Client: Which surface does my minibinder cover on this bacterial UspA domain-containing protein?

Target: MLNFKNILYSIDLDSKNISSLEKALEFAQFFNCPIHILYVNDIEAGYRHPTDREDAVALRVKEIVPESILENLDIIYAVSKGKTAEEIFRYAQNNNIDLIIVGHKHRGKLYSSLFDSTDVNIIDAASLPVLVIPEK

Starting binder: QEPFKLVKMSLEEFKKFVEKAAELAKKGDEEEFRKFLEENGFKPLPGGGMFRPISLSSDPLAVIFAKSLSPEEIAEFFEQLYKFYKYRESQ

Consultant: A largely hydrophobic one. The binder's third strand pairs with the target strand at V130 and V132, and the following loop passes target S127 to P129. Its third helix lies across the target's N-terminus and helical residues F27, F30 and F31. All structures and binding effects here are computed, and none is measured.

Client: Each round changes the binder's best design so far, the template. Which way does affinity move with L61Y and Y87M?

Consultant: Downward, in the prediction. In the third strand, L61 rests against target L131, whereas tyrosine only grazes I133 and P134, and binder I64 loses target L114. Methionine at helix position 87 still meets target F30. The looser strand may be responsible, but the substitutions aren't separated.

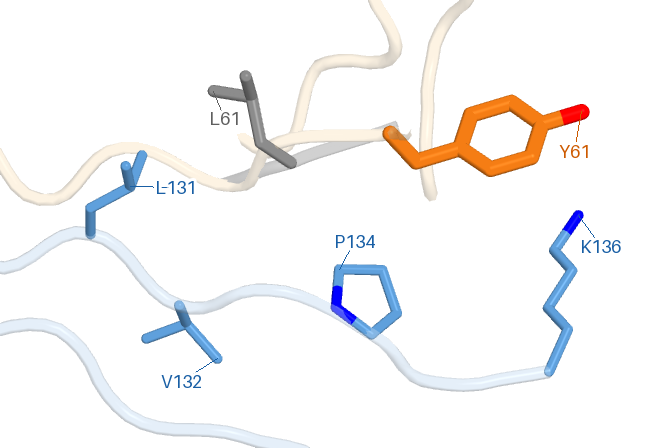
L61Y with target L131, V132, P134 and K136; close-ups show the old side chain in gray, the new in orange and target residues in blue. Throughout, dashed lines are the polar contacts of just the one model drawn; the description keeps to bonds found in a majority of the models.

Client: Do L69V and E79M improve or worsen binding?

Consultant: Neither; the pair is predicted to be neutral. In the loop, the shorter valine keeps target S127 and L128 but no longer reaches P129, which suggests that contact is dispensable. Helix position 79 has no consistent partner with either side chain.

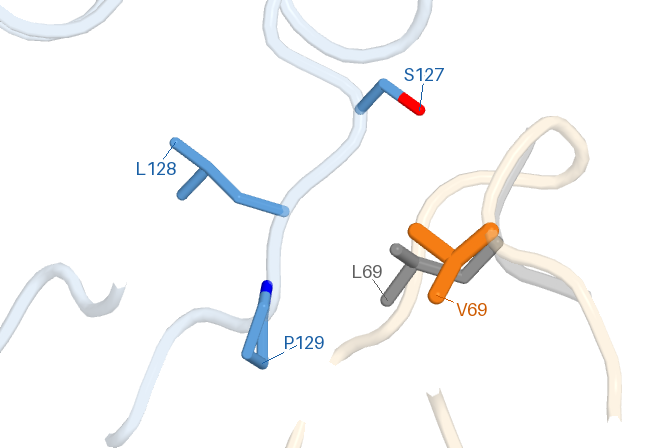
L69V with target S127, L128 and P129.

Client: Should L61P and R88L go into affinity maturation?

Consultant: They're optional; predicted binding barely changes. Proline preserves the contact with target L131. Leucine at helix position 88 gives up a salt bridge to target E26, but replaces an unfavorable approach to positive K23 with packing against it, so the effects may cancel. Binder I64 and L81 also lose target L114 and F27, respectively. The template stays.

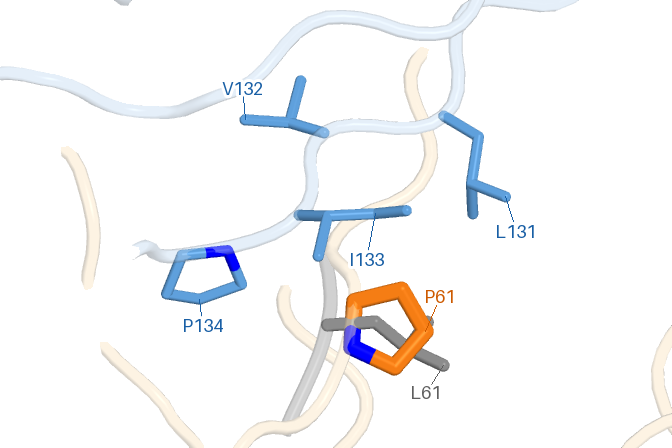
L61P with target L131, V132, I133 and P134.

Client: Where does affinity go with Q1N and Q80K?

Consultant: Upward, as modelled, and both enter the template. In the third helix, Q80 touches target F4 and F31. Lysine keeps those, extends to L2 and N3, and hydrogen-bonds to the N3 backbone. Its long hydrocarbon stem and polar tip seem suited to this mixed site. The binder's new N1 merely brushes target R107, so lysine is the likelier contributor, though it isn't tested alone.

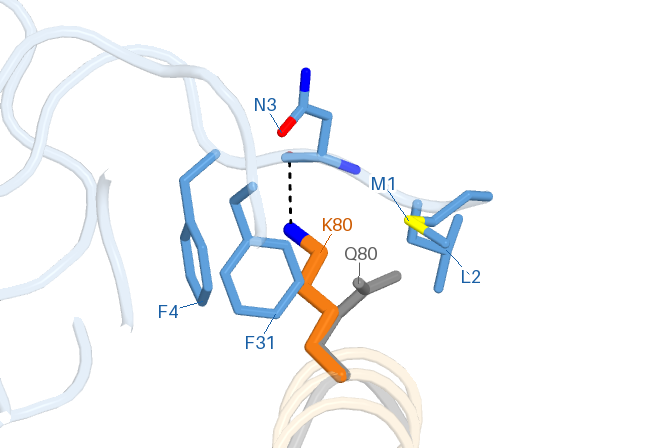
Q80K with target M1, L2, N3, F4 and F31.

Client: Can you tell me whether I64T and A66R help or hurt?

Consultant: They hurt predicted binding and are dropped. Threonine keeps the strand's backbone hydrogen bond to target V130 and contacts V130 and F115, but brings a hydroxyl into greasy surroundings. In the loop, arginine exchanges alanine's contact with target I123 for a salt bridge to D124. Perhaps that bridge cannot repay the loss of hydrophobic character at these positions.

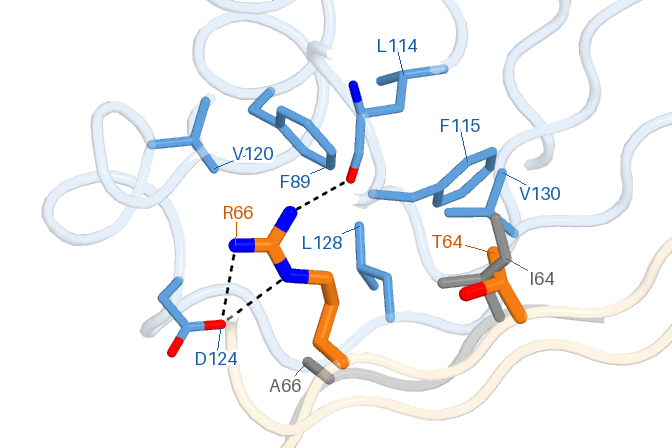
A66R and I64T with target F89, L114, F115, V120, D124, L128 and V130.

Client: Are P3N and E76N worth including?

Consultant: They're optional, with computed binding about the same. In this template, binder position 3 has no lasting contact before or after, and helix position 76 loses only a faint touch on target L2. There seems to be little at stake.

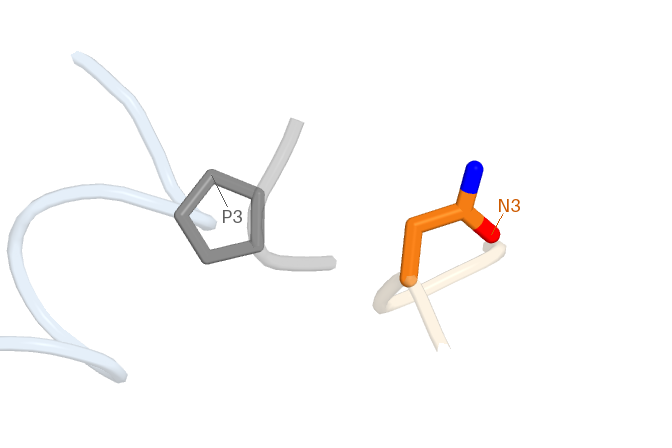
P3N, with the old binder laid onto the new pose and no target residue close enough to draw.

Client: Which direction does affinity take with G47D and L81R?

Consultant: Sharply downward, in the prediction. Aspartate in the loop reaches target V120 but puts negative charge beside D124, both of which glycine only skims. Arginine loses the contact that helix residue L81 makes with target F27, and binder K80 loses its hold on target N3. Charge repulsion and a charge in the helix's hydrophobic face could both contribute.

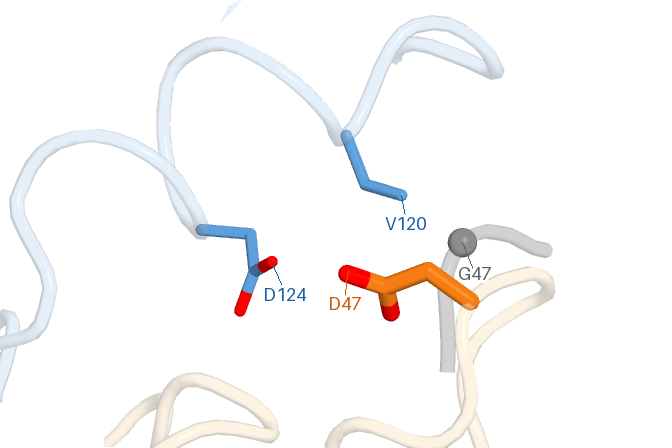
G47D with target V120 and D124.

Client: Can you tell me whether G47K and Y87F improve or worsen binding?

Consultant: Neither, by the prediction. Lysine offers the opposite charge to target D124, yet only brushes it and forms no salt bridge. Phenylalanine lies against target F30 as tyrosine does, suggesting the hydroxyl is unnecessary. Binder F4 picks up target F115 without evident benefit, and the template is unchanged.

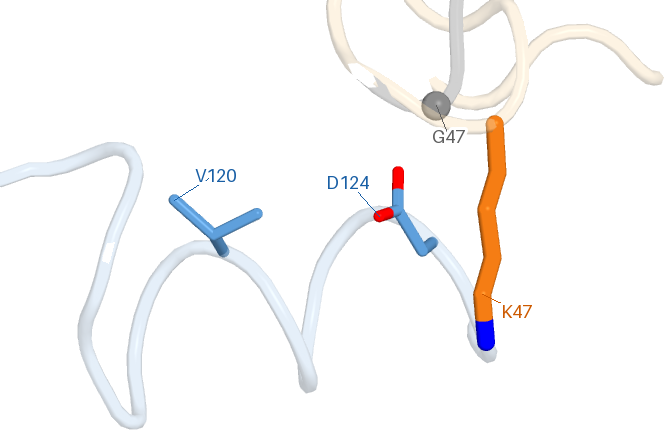
G47K with target V120 and D124.

Client: Should I take E73Q forward?

Consultant: There's no need; modelled binding seems unaffected. Glutamate at this helix position has no stable partner, and glutamine just grazes target S127. Binder F84 and R88 lose their proximity to target K23, with no apparent net effect.

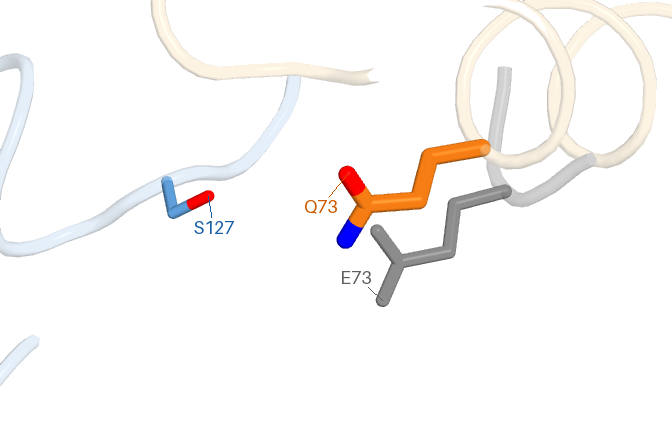
E73Q with target S127.

Client: How does affinity shift with L69F?

Consultant: Downward, as computed. Phenylalanine touches the same target residues as leucine, S127, L128 and P129, so the contacts alone don't explain it. Since the smaller valine is tolerated, a bulky, rigid ring may fit this loop poorly.

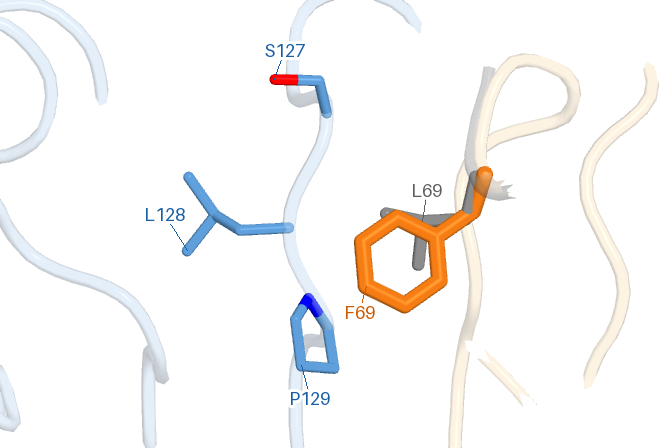
L69F with target S127, L128 and P129.

Client: Does E76D strengthen or weaken binding?

Consultant: Neither; it looks neutral in the model. Both acids make only glancing contact with target L2. Together with the asparagine result, that suggests position 76 contributes little.

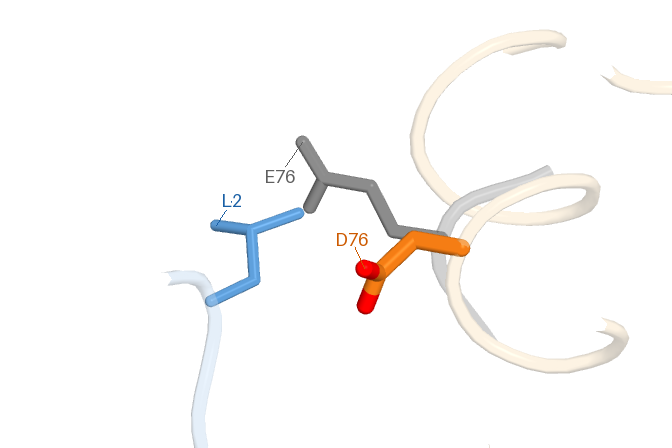
E76D with target L2.

Client: Do S68D and L81F belong in the template?

Consultant: No; they're predicted to undermine binding. Aspartate loses the hydrogen bond from loop residue S68 to target S127. Phenylalanine keeps target F27 and adds L131, while binder F84 loses target K23. The missing bond or crowding by the ring could outweigh the added packing; this round cannot distinguish them.

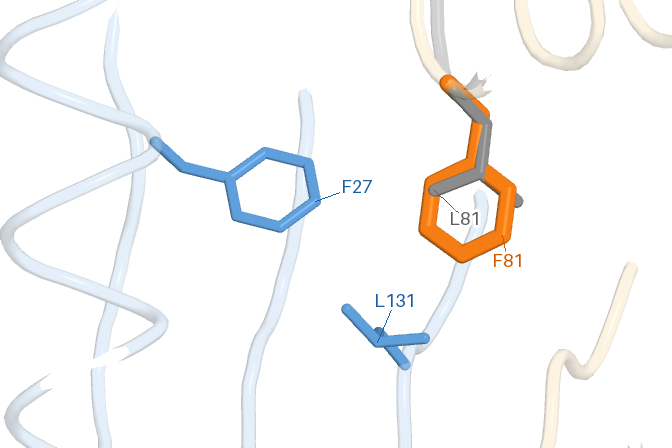
L81F with target F27 and L131.

Client: Which way does L45I move affinity?

Consultant: Nowhere; predicted affinity stays put, as does the template. Both side chains sit against target F115 from the binder's first strand, so that spot apparently accepts either branching pattern.

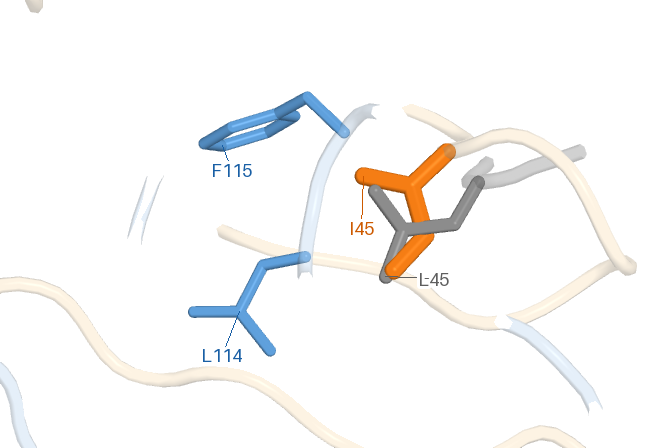
L45I with target L114 and F115.

Client: Do S68A and K80I improve or worsen binding?

Consultant: They worsen it, in the prediction. Alanine still touches target S127 but cannot make serine's hydrogen bond. Isoleucine keeps target L2, F4 and F31 but loses N3 and the bond to its backbone, and binder F84 loses target F31. Either polar link may matter, and hydrophobic contact doesn't appear to replace the pair.

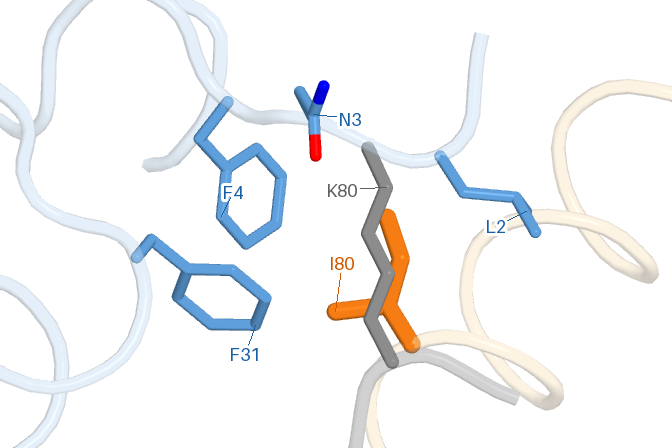
K80I with target L2, N3, F4 and F31.

Client: Should A66Y go into affinity maturation?

Consultant: Yes; it's predicted to boost binding and joins the template. Alanine contacts only target I123. Tyrosine keeps that, reaches F89 and V130, and hydrogen-bonds to the L114 backbone. Nearby, binder I64 gains packing against target V130, and binder P46 meets target D116. As the sole substitution, it earns the credit, probably because its ring fills hydrophobic space while its hydroxyl finds a partner.

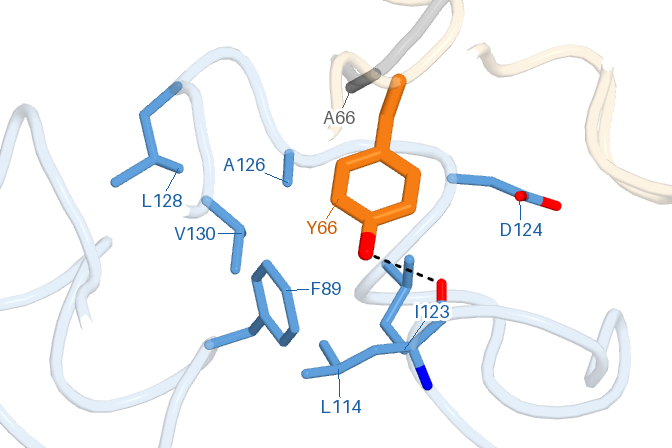
A66Y with target F89, L114, I123, D124, A126, L128 and V130.

Client: What direction does affinity take with L6E and L69I?

Consultant: Upward, as modelled, so both are kept. Binder loop position 6 has no steady partner either way. Isoleucine holds target S127 and L128 and releases P129, while binder Y66 gains packing with target L114 and binder S68 with target A125. The loop may settle more snugly, but valine also releases P129 without a gain, and an indirect effect of L6E remains possible.

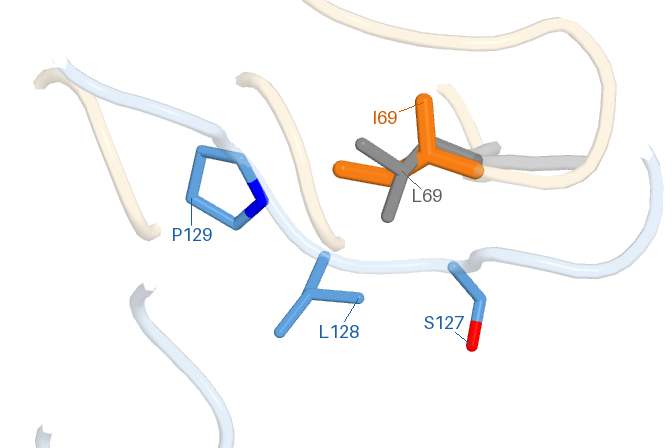
L69I with target S127, L128 and P129.

Client: Do P46Y and Y87R help or hurt binding?

Consultant: They're predicted to hurt, so neither is kept. Tyrosine at loop position 46 contacts target T118 in place of D116, while arginine still meets target F30. Binder Y66 trades its packing with target L114 for A126, and binder E79 loses target L2. Removing proline may unsettle the loop, or arginine may suit F30 less well than a ring does.

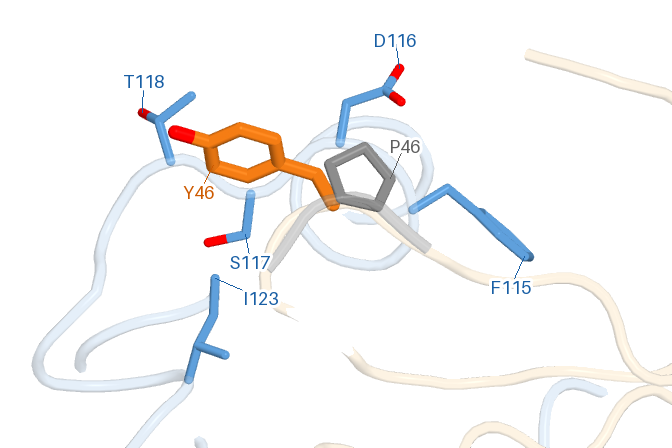
P46Y with target F115, D116, S117, T118 and I123.

Client: Which design comes out best overall?

Consultant: The template carrying Q1N, L6E, A66Y, L69I and Q80K. Its predicted binding is far better than the starting binder's, and its interface is modelled with confidence.

Final binder: NEPFKEVKMSLEEFKKFVEKAAELAKKGDEEEFRKFLEENGFKPLPGGGMFRPISLSSDPLAVIFYKSISPEEIAEFFEKLYKFYKYRESQ

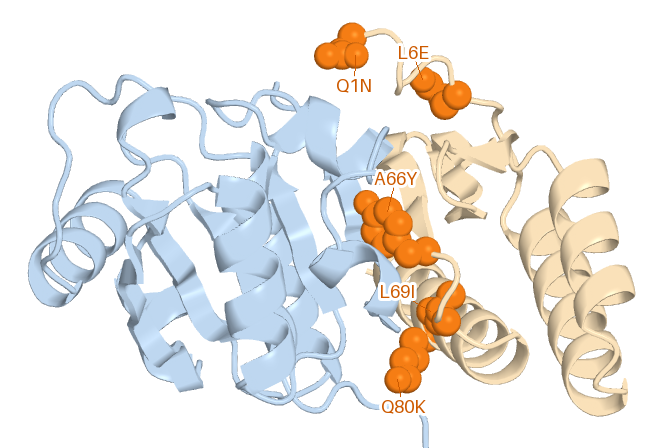
The whole final complex, with the target in pale blue, the binder in pale orange and side chains that differ from the start as orange spheres.

Client: So what does this target want from a binder?

Consultant: The predictions favor a paired strand flanked by hydrophobic contacts and well-placed hydrogen bonds. Binder A62 and I64 bond to the backbone of target V132 and V130, with I64 best left nonpolar and L45 or I45 covering target F115. In the following loop, they favor tyrosine at 66, the best-supported single gain, serine at 68, and a medium-sized aliphatic side chain such as isoleucine at 69.

Along the binder helix, they favor lysine at 80 for the target's N-terminus, leucine at 81 for target F27, and tyrosine or phenylalanine at 87 for target F30. Binder F77 and F84 also make broad hydrophobic contacts, though neither is varied. Positions 73, 76 and 79 look tolerant.

The predictions argue against phenylalanine at 69. With less certainty, because the substitutions come in pairs, they also discourage an acid at 47 beside target D124, arginine at 66 or 81, tyrosine at 46 or 61, and giving up the hydrogen bonds at 68 and 80.